# Fitting a helical minibinder to the strands of LptA

A binder for this site had to cover the greasy side chains of a run of β-strands while accommodating the charged residues and exposed backbone at their edges. Burying hydrocarbon is generally favorable, but burying a polar group costs energy unless a new partner replaces its water. The target was LptA, the periplasmic lipopolysaccharide transport protein, from Pseudoxanthomonas.

Target sequence: MSPTPRVSALLFLSLLAAGGAWAKSSDRNQPILLDSDTQEGTMDGNSTAVWQGNVTLKQGTLEISAARAELAQSNGDPSRAVFTGKQVQLKQQMDDGSWMNAAADRIDYDMNTEVIILTGNYSLKSPRGSQSGQRLVYDTRSGNMQAGGDGSRVKTVILPRGARGQTKVGEPSPVPANGDTP

Starting binder: SEEEDKERSKRFRKAFKEAKKIIKELEKGGADPEIIKELYKELSEFYLILLIMMLQFFLNKARKFLKANKNQ

Modelled complex:
């Protein structure tokens, strides 16, 4: 075995990072910043890592904020990220300079099923329109997005083309972050 | 573009699964536990990168979803 396992994994991961993962946003290879009031557990596969209190995860203009975030482990490897709050807020600036905002009581990302699920009073907002409901599932493999289907209603607002130019929605939605400190 | 994002996303998800497989095989083969611990730490850091990418892709899809509904 020519390289050590550590060197091989680092090289492998470095090549993937160099692949320009963030090319669409001008966010480039900005550092990933994860802040919270407390952190317990480790990210080495031995336990669930938990961030609690005023949690923010940022890279460039991408930001997700929550009251709690956890990276759950399965068989020694990370398998699921869960954000919860009142509400979890997710935003990023798009290629055209506009902002996209999403919010929900809970956002899950599961590596095994490869879906993102927004649960509880979710909203999607952009200058061009919005959608809200109780449950939204995004399949990261297919790109399929399914809203509702749980008996709740989905509300969609579509702004006329002229209204976009007259935009009452010029800024990202005010963030009622997951509230102040508990 | 969306197609470039989907291909990049697929490549990263595949690479993550391959890295996990390699680490599991090294562990099963009796590699040094301290090395294995470091490799899982790097895999978890990779997971954070993948999470951010998936969140970005989700937001881009959501924007296009709202854009497609604008019609006129």
């Amino acid at each position: 075995m020519s390289p050590t396992p550590r060197v091989s994994a680092l090289l492998f991961l470095s090549l993937l990072a160099a692949g320009g993962a963030w090319a669409k946003s001008s966010d480039r290879n900005q550092p990933i910043l994860l802040d919270s009031d407390t952190q317990e557990g480790t990210m080495d596969g031995n336990s669930t890592a938990v961030w609690q209190g005023n949690v923010t995860l940022k890279q460039g203009t991408l930001e997700i904020s929550a009251a709690r975030a956890e990276l759950a482990q399965s068989n020694g490897d990370p398998s699921r990220a869960v954000f919860t709050g009142k509400q979890v807020q997710l935003k990023q600036q798009m290629d055209d300079g506009s902002w996209m905002n999403a919010a929900a009581d809970r956002i899950d990302y599961d590596m095994n099923t490869e879906v993102i699920i927004l649960t509880g009073n979710y909203s999607l907002k952009s200058p061009r329109g919005s959608q809200s409901g109780q449950r939204l599932v995004y399949d990261t493999r297919s790109g399929n997005m399914q809203a509702g289907g749980d008996g709740s209603r989905v509300k969609t607002v579509i702004l006329p083309r002229g209204a976009r130019g007259q935009t009452k929605v010029g800024e990202p939605s005010p963030v009622p972050a997951n509230g102040d400190t508990p | 573009s969306e197609e470039e994002d989907k291909e990049r996303s697929k490549r990263f998800r595949k690479a993550f699964k391959e890295a996990k497989k390699i680490i599991k095989e090294l562990e099963k083969g009796g590699a040094d536990p301290e090395i294995i611990k470091e490799l899982y730490k790097e895999l978890s850091e990779f997971y954070l990168i993948l999470l951010i990418m998936m969140l970005q892709f989700f937001l881009n899809k959501a924007r296009k979803f709202l854009k497609a509904n604008k019609n006129q």

The 72-residue binder had two helices, with the second lying along the target's strands. Every structure and binding outcome described here came from computation, and none was measured. Each variant was made from the best design so far and compared with it.

## S1A, F46Y and L59D

With S1A, F46Y and L59D, predicted binding was far weaker, and the edits were dropped. The variant could not be placed reliably on the target. Previously, binder S1 had only grazed the target, F46 had lain against target L13 and L16, and L59 had nestled among target L90, K91, Q92 and M100. Burying a carboxylate in that last site seemed the likeliest problem, though the edits were not separated.

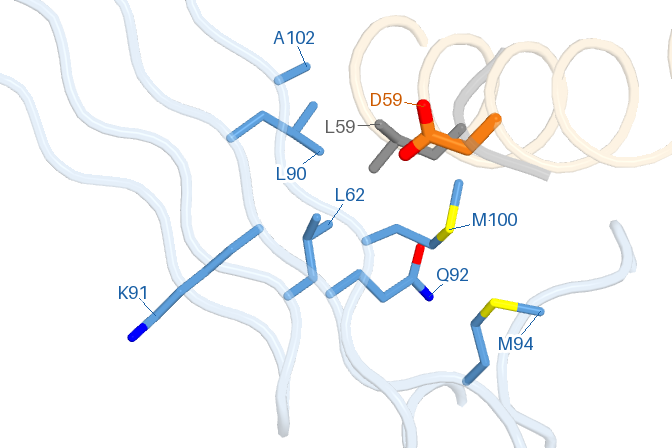
L59D near target L90, K91, Q92 and M100, with the old side chain gray, the new one orange and target residues blue. These views use one predicted model apiece and draw its polar contacts as dashes; some don't hold up in repeat predictions, and the text doesn't count them.

## F58L, N60H and R63E

Combining F58L, N60H and R63E strengthened predicted binding, and all three were carried forward. On the second helix, F58 had reached across a hydrophobic patch including target I116, L118 and L124, whereas leucine kept only Y138 and M145. H60 rested on target M94, which asparagine had scarcely reached. R63E replaced a salt bridge to target D96 with a nearby like charge. These mostly unpromising contact changes did not explain the gain.

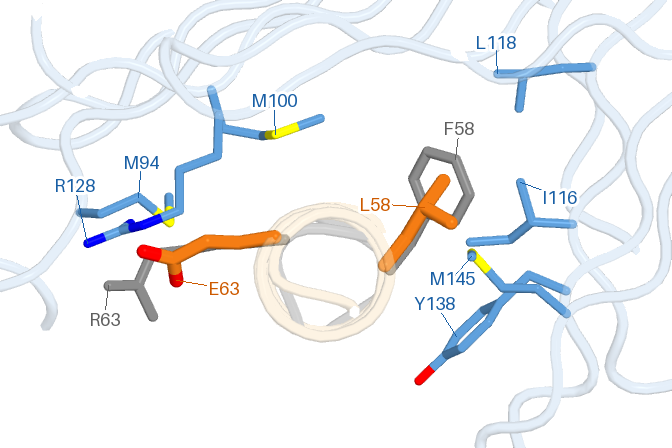
F58L and R63E with target M94, M100, I116, L118, Y138 and M145.

## Y40R

Y40R was expected to help, and it was kept. Early in the second helix, the tyrosine had lain against target D44, G45 and D77. Arginine stayed against D44, formed a salt bridge with D77 and hydrogen-bonded to the backbone of target N75 and G76. A long, positively charged donor plausibly suited this acidic edge better than an aromatic ring.

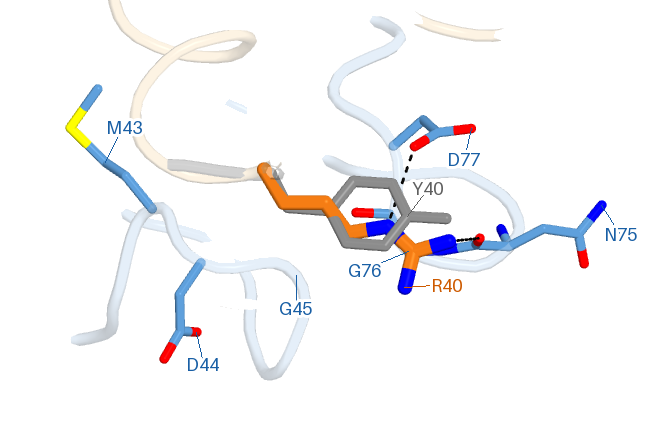
Y40R beside target D44, G45, N75, G76 and D77.

## E42K, L55Y and L66F

Predicted binding weakened with E42K, L55Y and L66F, so the set was discarded. Binder position 42 touched target F12 with either charge. Y55 added target F83 and I107 to the leucine's partners, I64, L90 and I116, while F66 spread from target M100, G129 and S130 onto L124, S126 and R128. Despite this wider coverage, the tyrosine may have crowded its hydrophobic pocket or buried an unpaired hydroxyl.

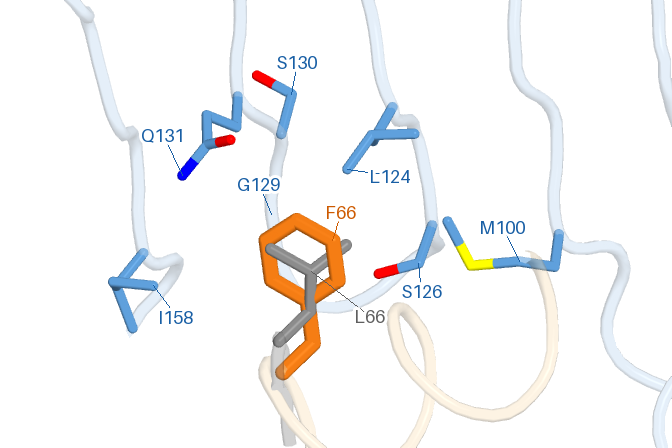
L66F among target M100, L124, S126, G129 and S130.

## Y47V

The single edit Y47V made predicted binding much weaker and was not retained. Midway along the second helix, the tyrosine had packed against target L71, P78 through A81, Y109 and M111, and hydrogen-bonded to the backbone of S79 and Y109. Valine reached only L71, P78 and M111 and made neither bond. The pocket appeared to need both the ring's reach and its well-placed hydroxyl.

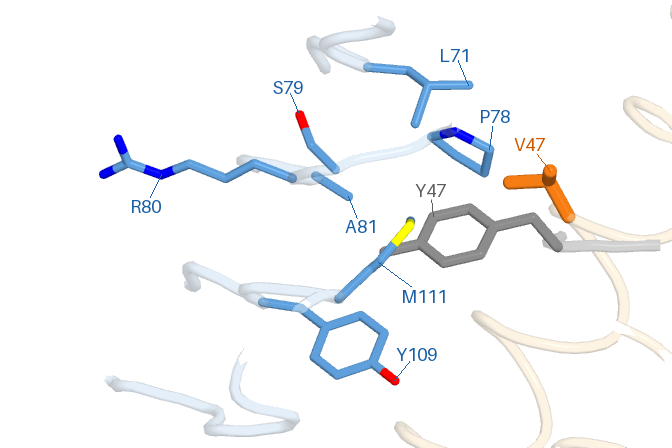
Y47V with target L71, P78, S79, R80, A81, Y109 and M111.

## L66F

On its own, L66F left predicted binding about the same, and the leucine stayed. Near the end of the second helix, the ring kept target M100, G129 and S130 and added L124, while some binder contacts with the target's N-terminal segment disappeared. This suggested that the earlier loss with E42K, L55Y and L66F had involved at least one of the other two edits.

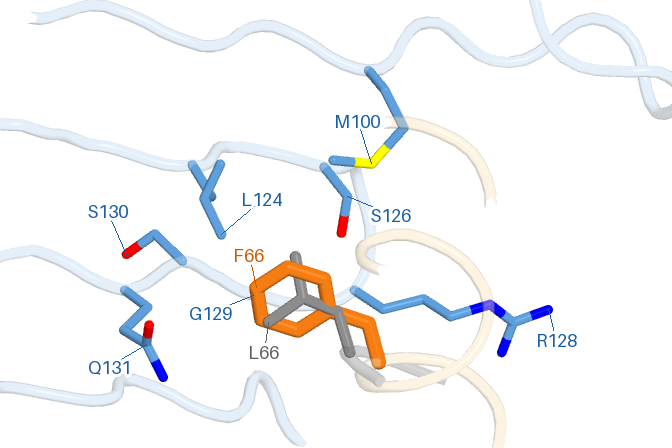
L66F near target M100, L124, G129 and S130.

## M54H, Q56S and L66F

Predicted binding was stronger with M54H, Q56S and L66F, and this became the best design so far. Binder H54 kept the methionine's contact with target T140 but left Y109. Q56 had hydrogen-bonded to target R28 and packed against L62 and Q92, whereas the shorter serine hydrogen-bonded to Q92. F66 added target L124 and S126 to the leucine's contacts. Since L66F alone had been neutral, the gain probably required M54H or Q56S, perhaps acting together with the ring.

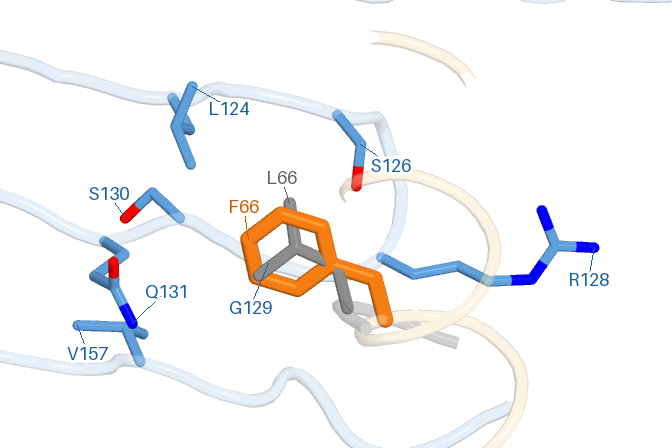
L66F beside target L124, S126, G129 and S130.

## E45H, L51K and F66R

E45H, L51K and F66R were expected to hurt badly and were set aside. No trustworthy bound arrangement emerged. Binder E45 had only brushed target M43, but L51 had sat against target F83 and Y109, and F66 had covered the patch around target M100 and L124. Putting charges at both hydrophobic contacts probably carried a heavy desolvation cost.

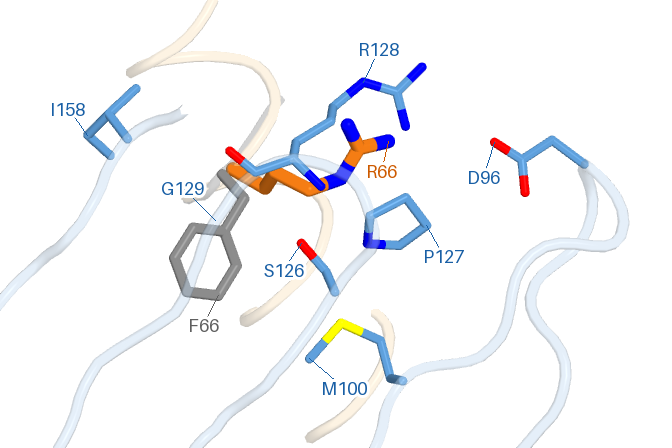
F66R near target M100, S126, R128 and G129, with the variant superimposed on the earlier design's pose.

## L43W, F46K and N71Y

The variant carrying L43W, F46K and N71Y had far weaker predicted binding and went no further. Binder W43 touched target D77 and P78, as leucine had. K46 reached target L16, and Y71 in the binder's tail reached target I158, both from positions that had lacked a steady partner. The contacts offered no clear explanation, although the bulky indole may have fitted poorly.

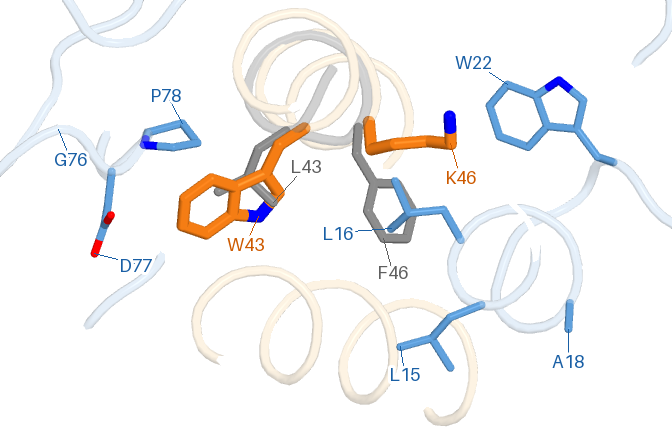
L43W and F46K with target L16, W22, D77 and P78.

## M53Y, A62F and F66D

M53Y, A62F and F66D sharply weakened predicted binding and were rejected. Binder Y53 only grazed target R28, while F62 pressed against target M100, L124 and K125, where alanine had made light contact. D66 gained a hydrogen bond to target S126 and a salt bridge to R128, but gave up the ring's packing on M100 and L124. The polar gains may not have repaid that loss, or F62 may have been too large.

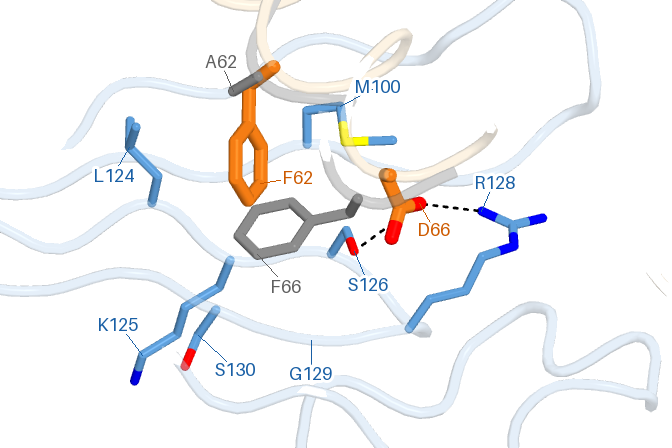
F66D and A62F among target M100, L124, K125, S126 and R128.

## L26Y

L26Y made no appreciable difference to predicted binding and was not adopted. In the first helix, the leucine had by then no consistent partner. Tyrosine packed against target T4 and hydrogen-bonded to its backbone, but a contact so close to the target's N-terminus was perhaps too peripheral to matter.

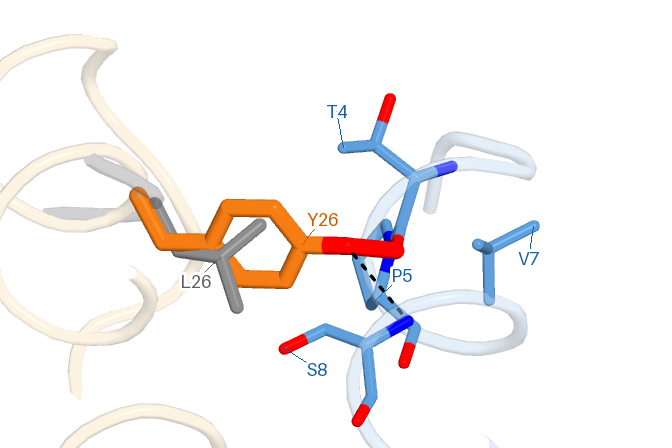
L26Y near target T4, P5, V7 and S8.

## R40N, F46W and Y47I

Together, R40N, F46W and Y47I were expected to hurt, and none was kept. Binder N40 lost the arginine's salt bridge to target D77 and its backbone hydrogen bond to G76. Neither aromatic residue at binder position 46 had a steady partner. I47 lost the tyrosine's backbone hydrogen bonds and its packing on target R80, A81 and Y109. The result agreed with the earlier single edits at positions 40 and 47, without apportioning the loss.

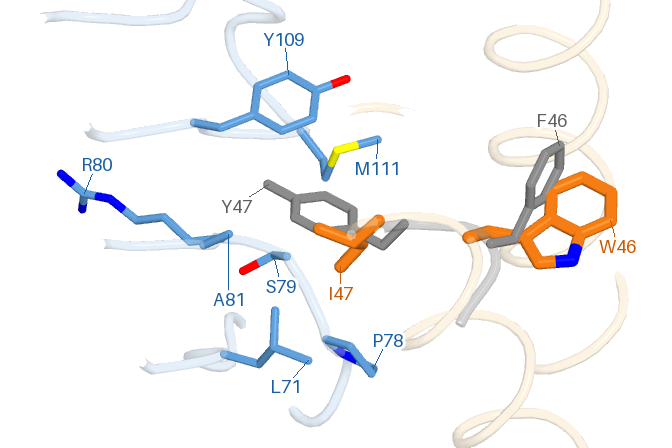
Y47I and F46W with target L71, P78, R80, A81, Y109 and M111.

## K70P

Predicted binding was essentially unchanged by K70P, so the lysine remained. It had touched target R161 from the very end of the second helix, and proline made no lasting contact. That interaction apparently contributed little, and a helix-breaking residue there had little helix left to disturb.

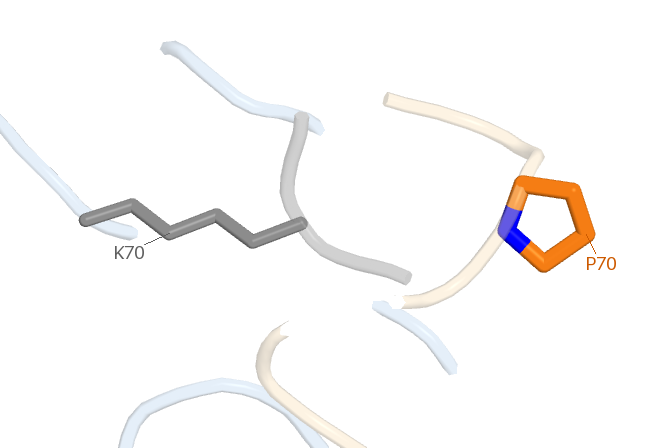
K70P with the old binder superimposed on the new pose and no target residue close enough to be drawn.

## Y47W, L51I and E63V

A large drop in predicted binding followed Y47W, L51I and E63V, which were discarded. Binder W47 still touched target L71, P78, R80 and M111, but lost S79, A81, Y109 and the backbone hydrogen bonds. I51 kept target F83 and Y109 and added A81. V63 stayed on target M94 and M100 while removing the like charge near D96. The tryptophan was the main suspect, since it failed to reproduce the tyrosine's bonding, but it was not tested alone.

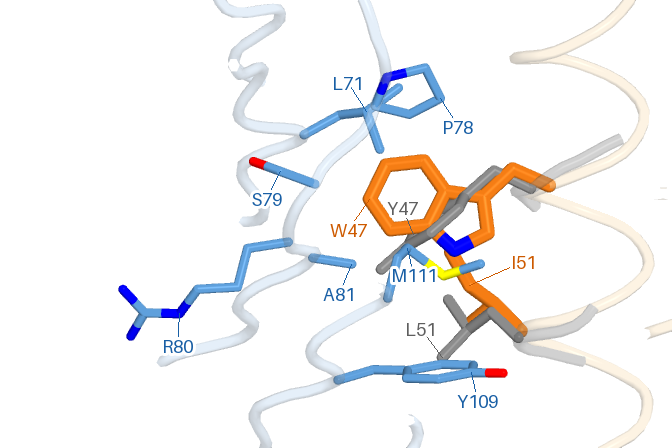
Y47W and L51I among target L71, P78, R80, A81, Y109 and M111.

## S56L, L59N and K70L

With S56L, L59N and K70L, predicted binding was much weaker, and the best design so far stood. Binder L56 touched target Q92 without the serine's hydrogen bond. N59 bonded to Q92 and kept M100, but lost the leucine's packing on target L90 and K91. L70 exchanged target R161 for I158, L159 and P160. As with L59D, a polar residue at position 59 was a plausible cause, though the accompanying edits left this uncertain.

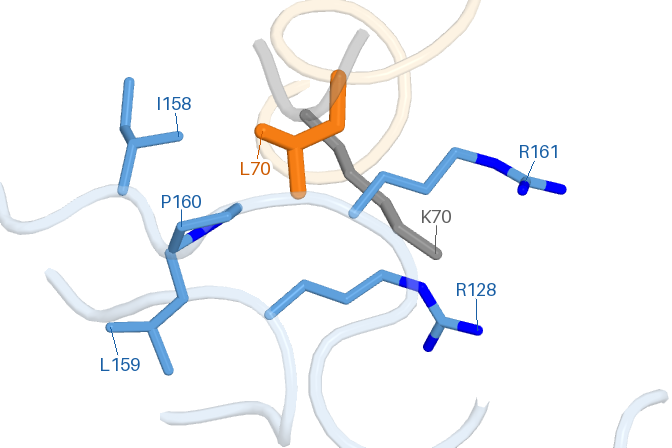
K70L beside target I158, L159, P160 and R161.

## K37R

K37R was expected neither to help nor to hurt, and it was left out. Near the start of the second helix, both lysine and arginine rested against target D44. Keeping the charge and the same partner seemed to change little.

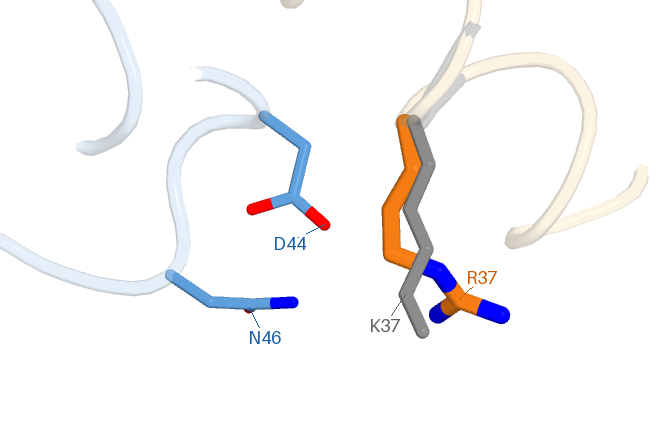
K37R near target D44 and N46.

## K37Q

Predicted binding also held steady with K37Q, which was not carried forward. Glutamine kept the contact with target D44 and added a hydrogen bond to it. Binder position 37 therefore seemed to need no positive charge, with a neutral donor serving about as well.

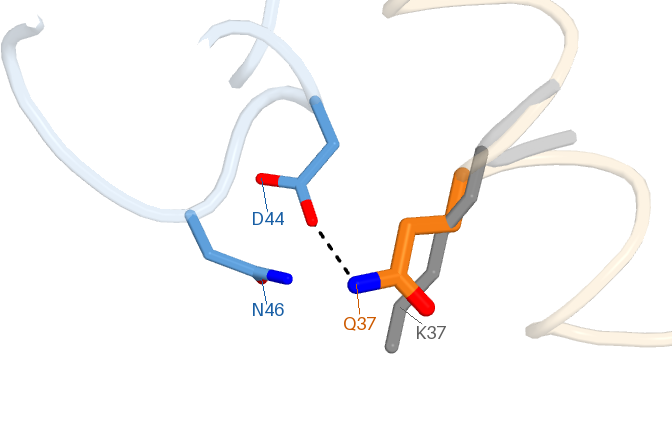
K37Q alongside target D44 and N46.

## The final design and what LptA asks of a binder

The best design overall carried Y40R, M54H, Q56S, F58L, N60H, R63E and L66F. Its predicted binding was far stronger than that of the starting design, and its interface was modelled with confidence.

Final binder: SEEEDKERSKRFRKAFKEAKKIIKELEKGGADPEIIKELRKELSEFYLILLIMHLSFLLHKAEKFFKANKNQ

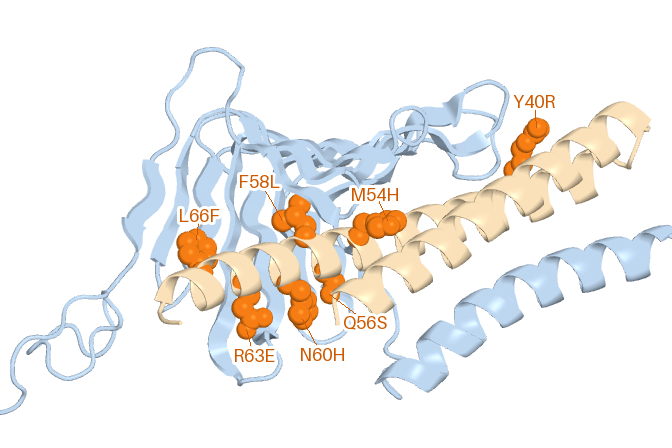
The final complex, with the target pale blue, the binder pale orange and side chains that differ from the start shown as orange spheres.

The predictions favored a long helix with a hydrophobic face on the strands and hydrogen-bonding groups at specific sites. The clearest preference was for tyrosine at binder position 47, packed among target L71, P78, Y109 and M111 and bonded to the backbone. Arginine at binder position 40, paired with target D77, was the other preference supported by a single edit.

Binder L51, I52, L55, L58 and L59 formed the hydrophobic face, although I52 was never varied and the rest changed only in combinations. Position 66 accepted leucine or phenylalanine over target M100. H54, S56, H60 and E63 arrived in favorable sets, without individual credit. The first helix added salt bridges from R13 and K17 to target E114, while the peripheral positions 26, 37 and 70 tolerated the single edits tried.

The predictions argued against replacing binder Y47 and, less directly, against charge at positions 51 and 66, polar residues at 59, and bulky rings at 43, 55 and 62. Extra contacts alone were a poor guide to predicted binding at this site.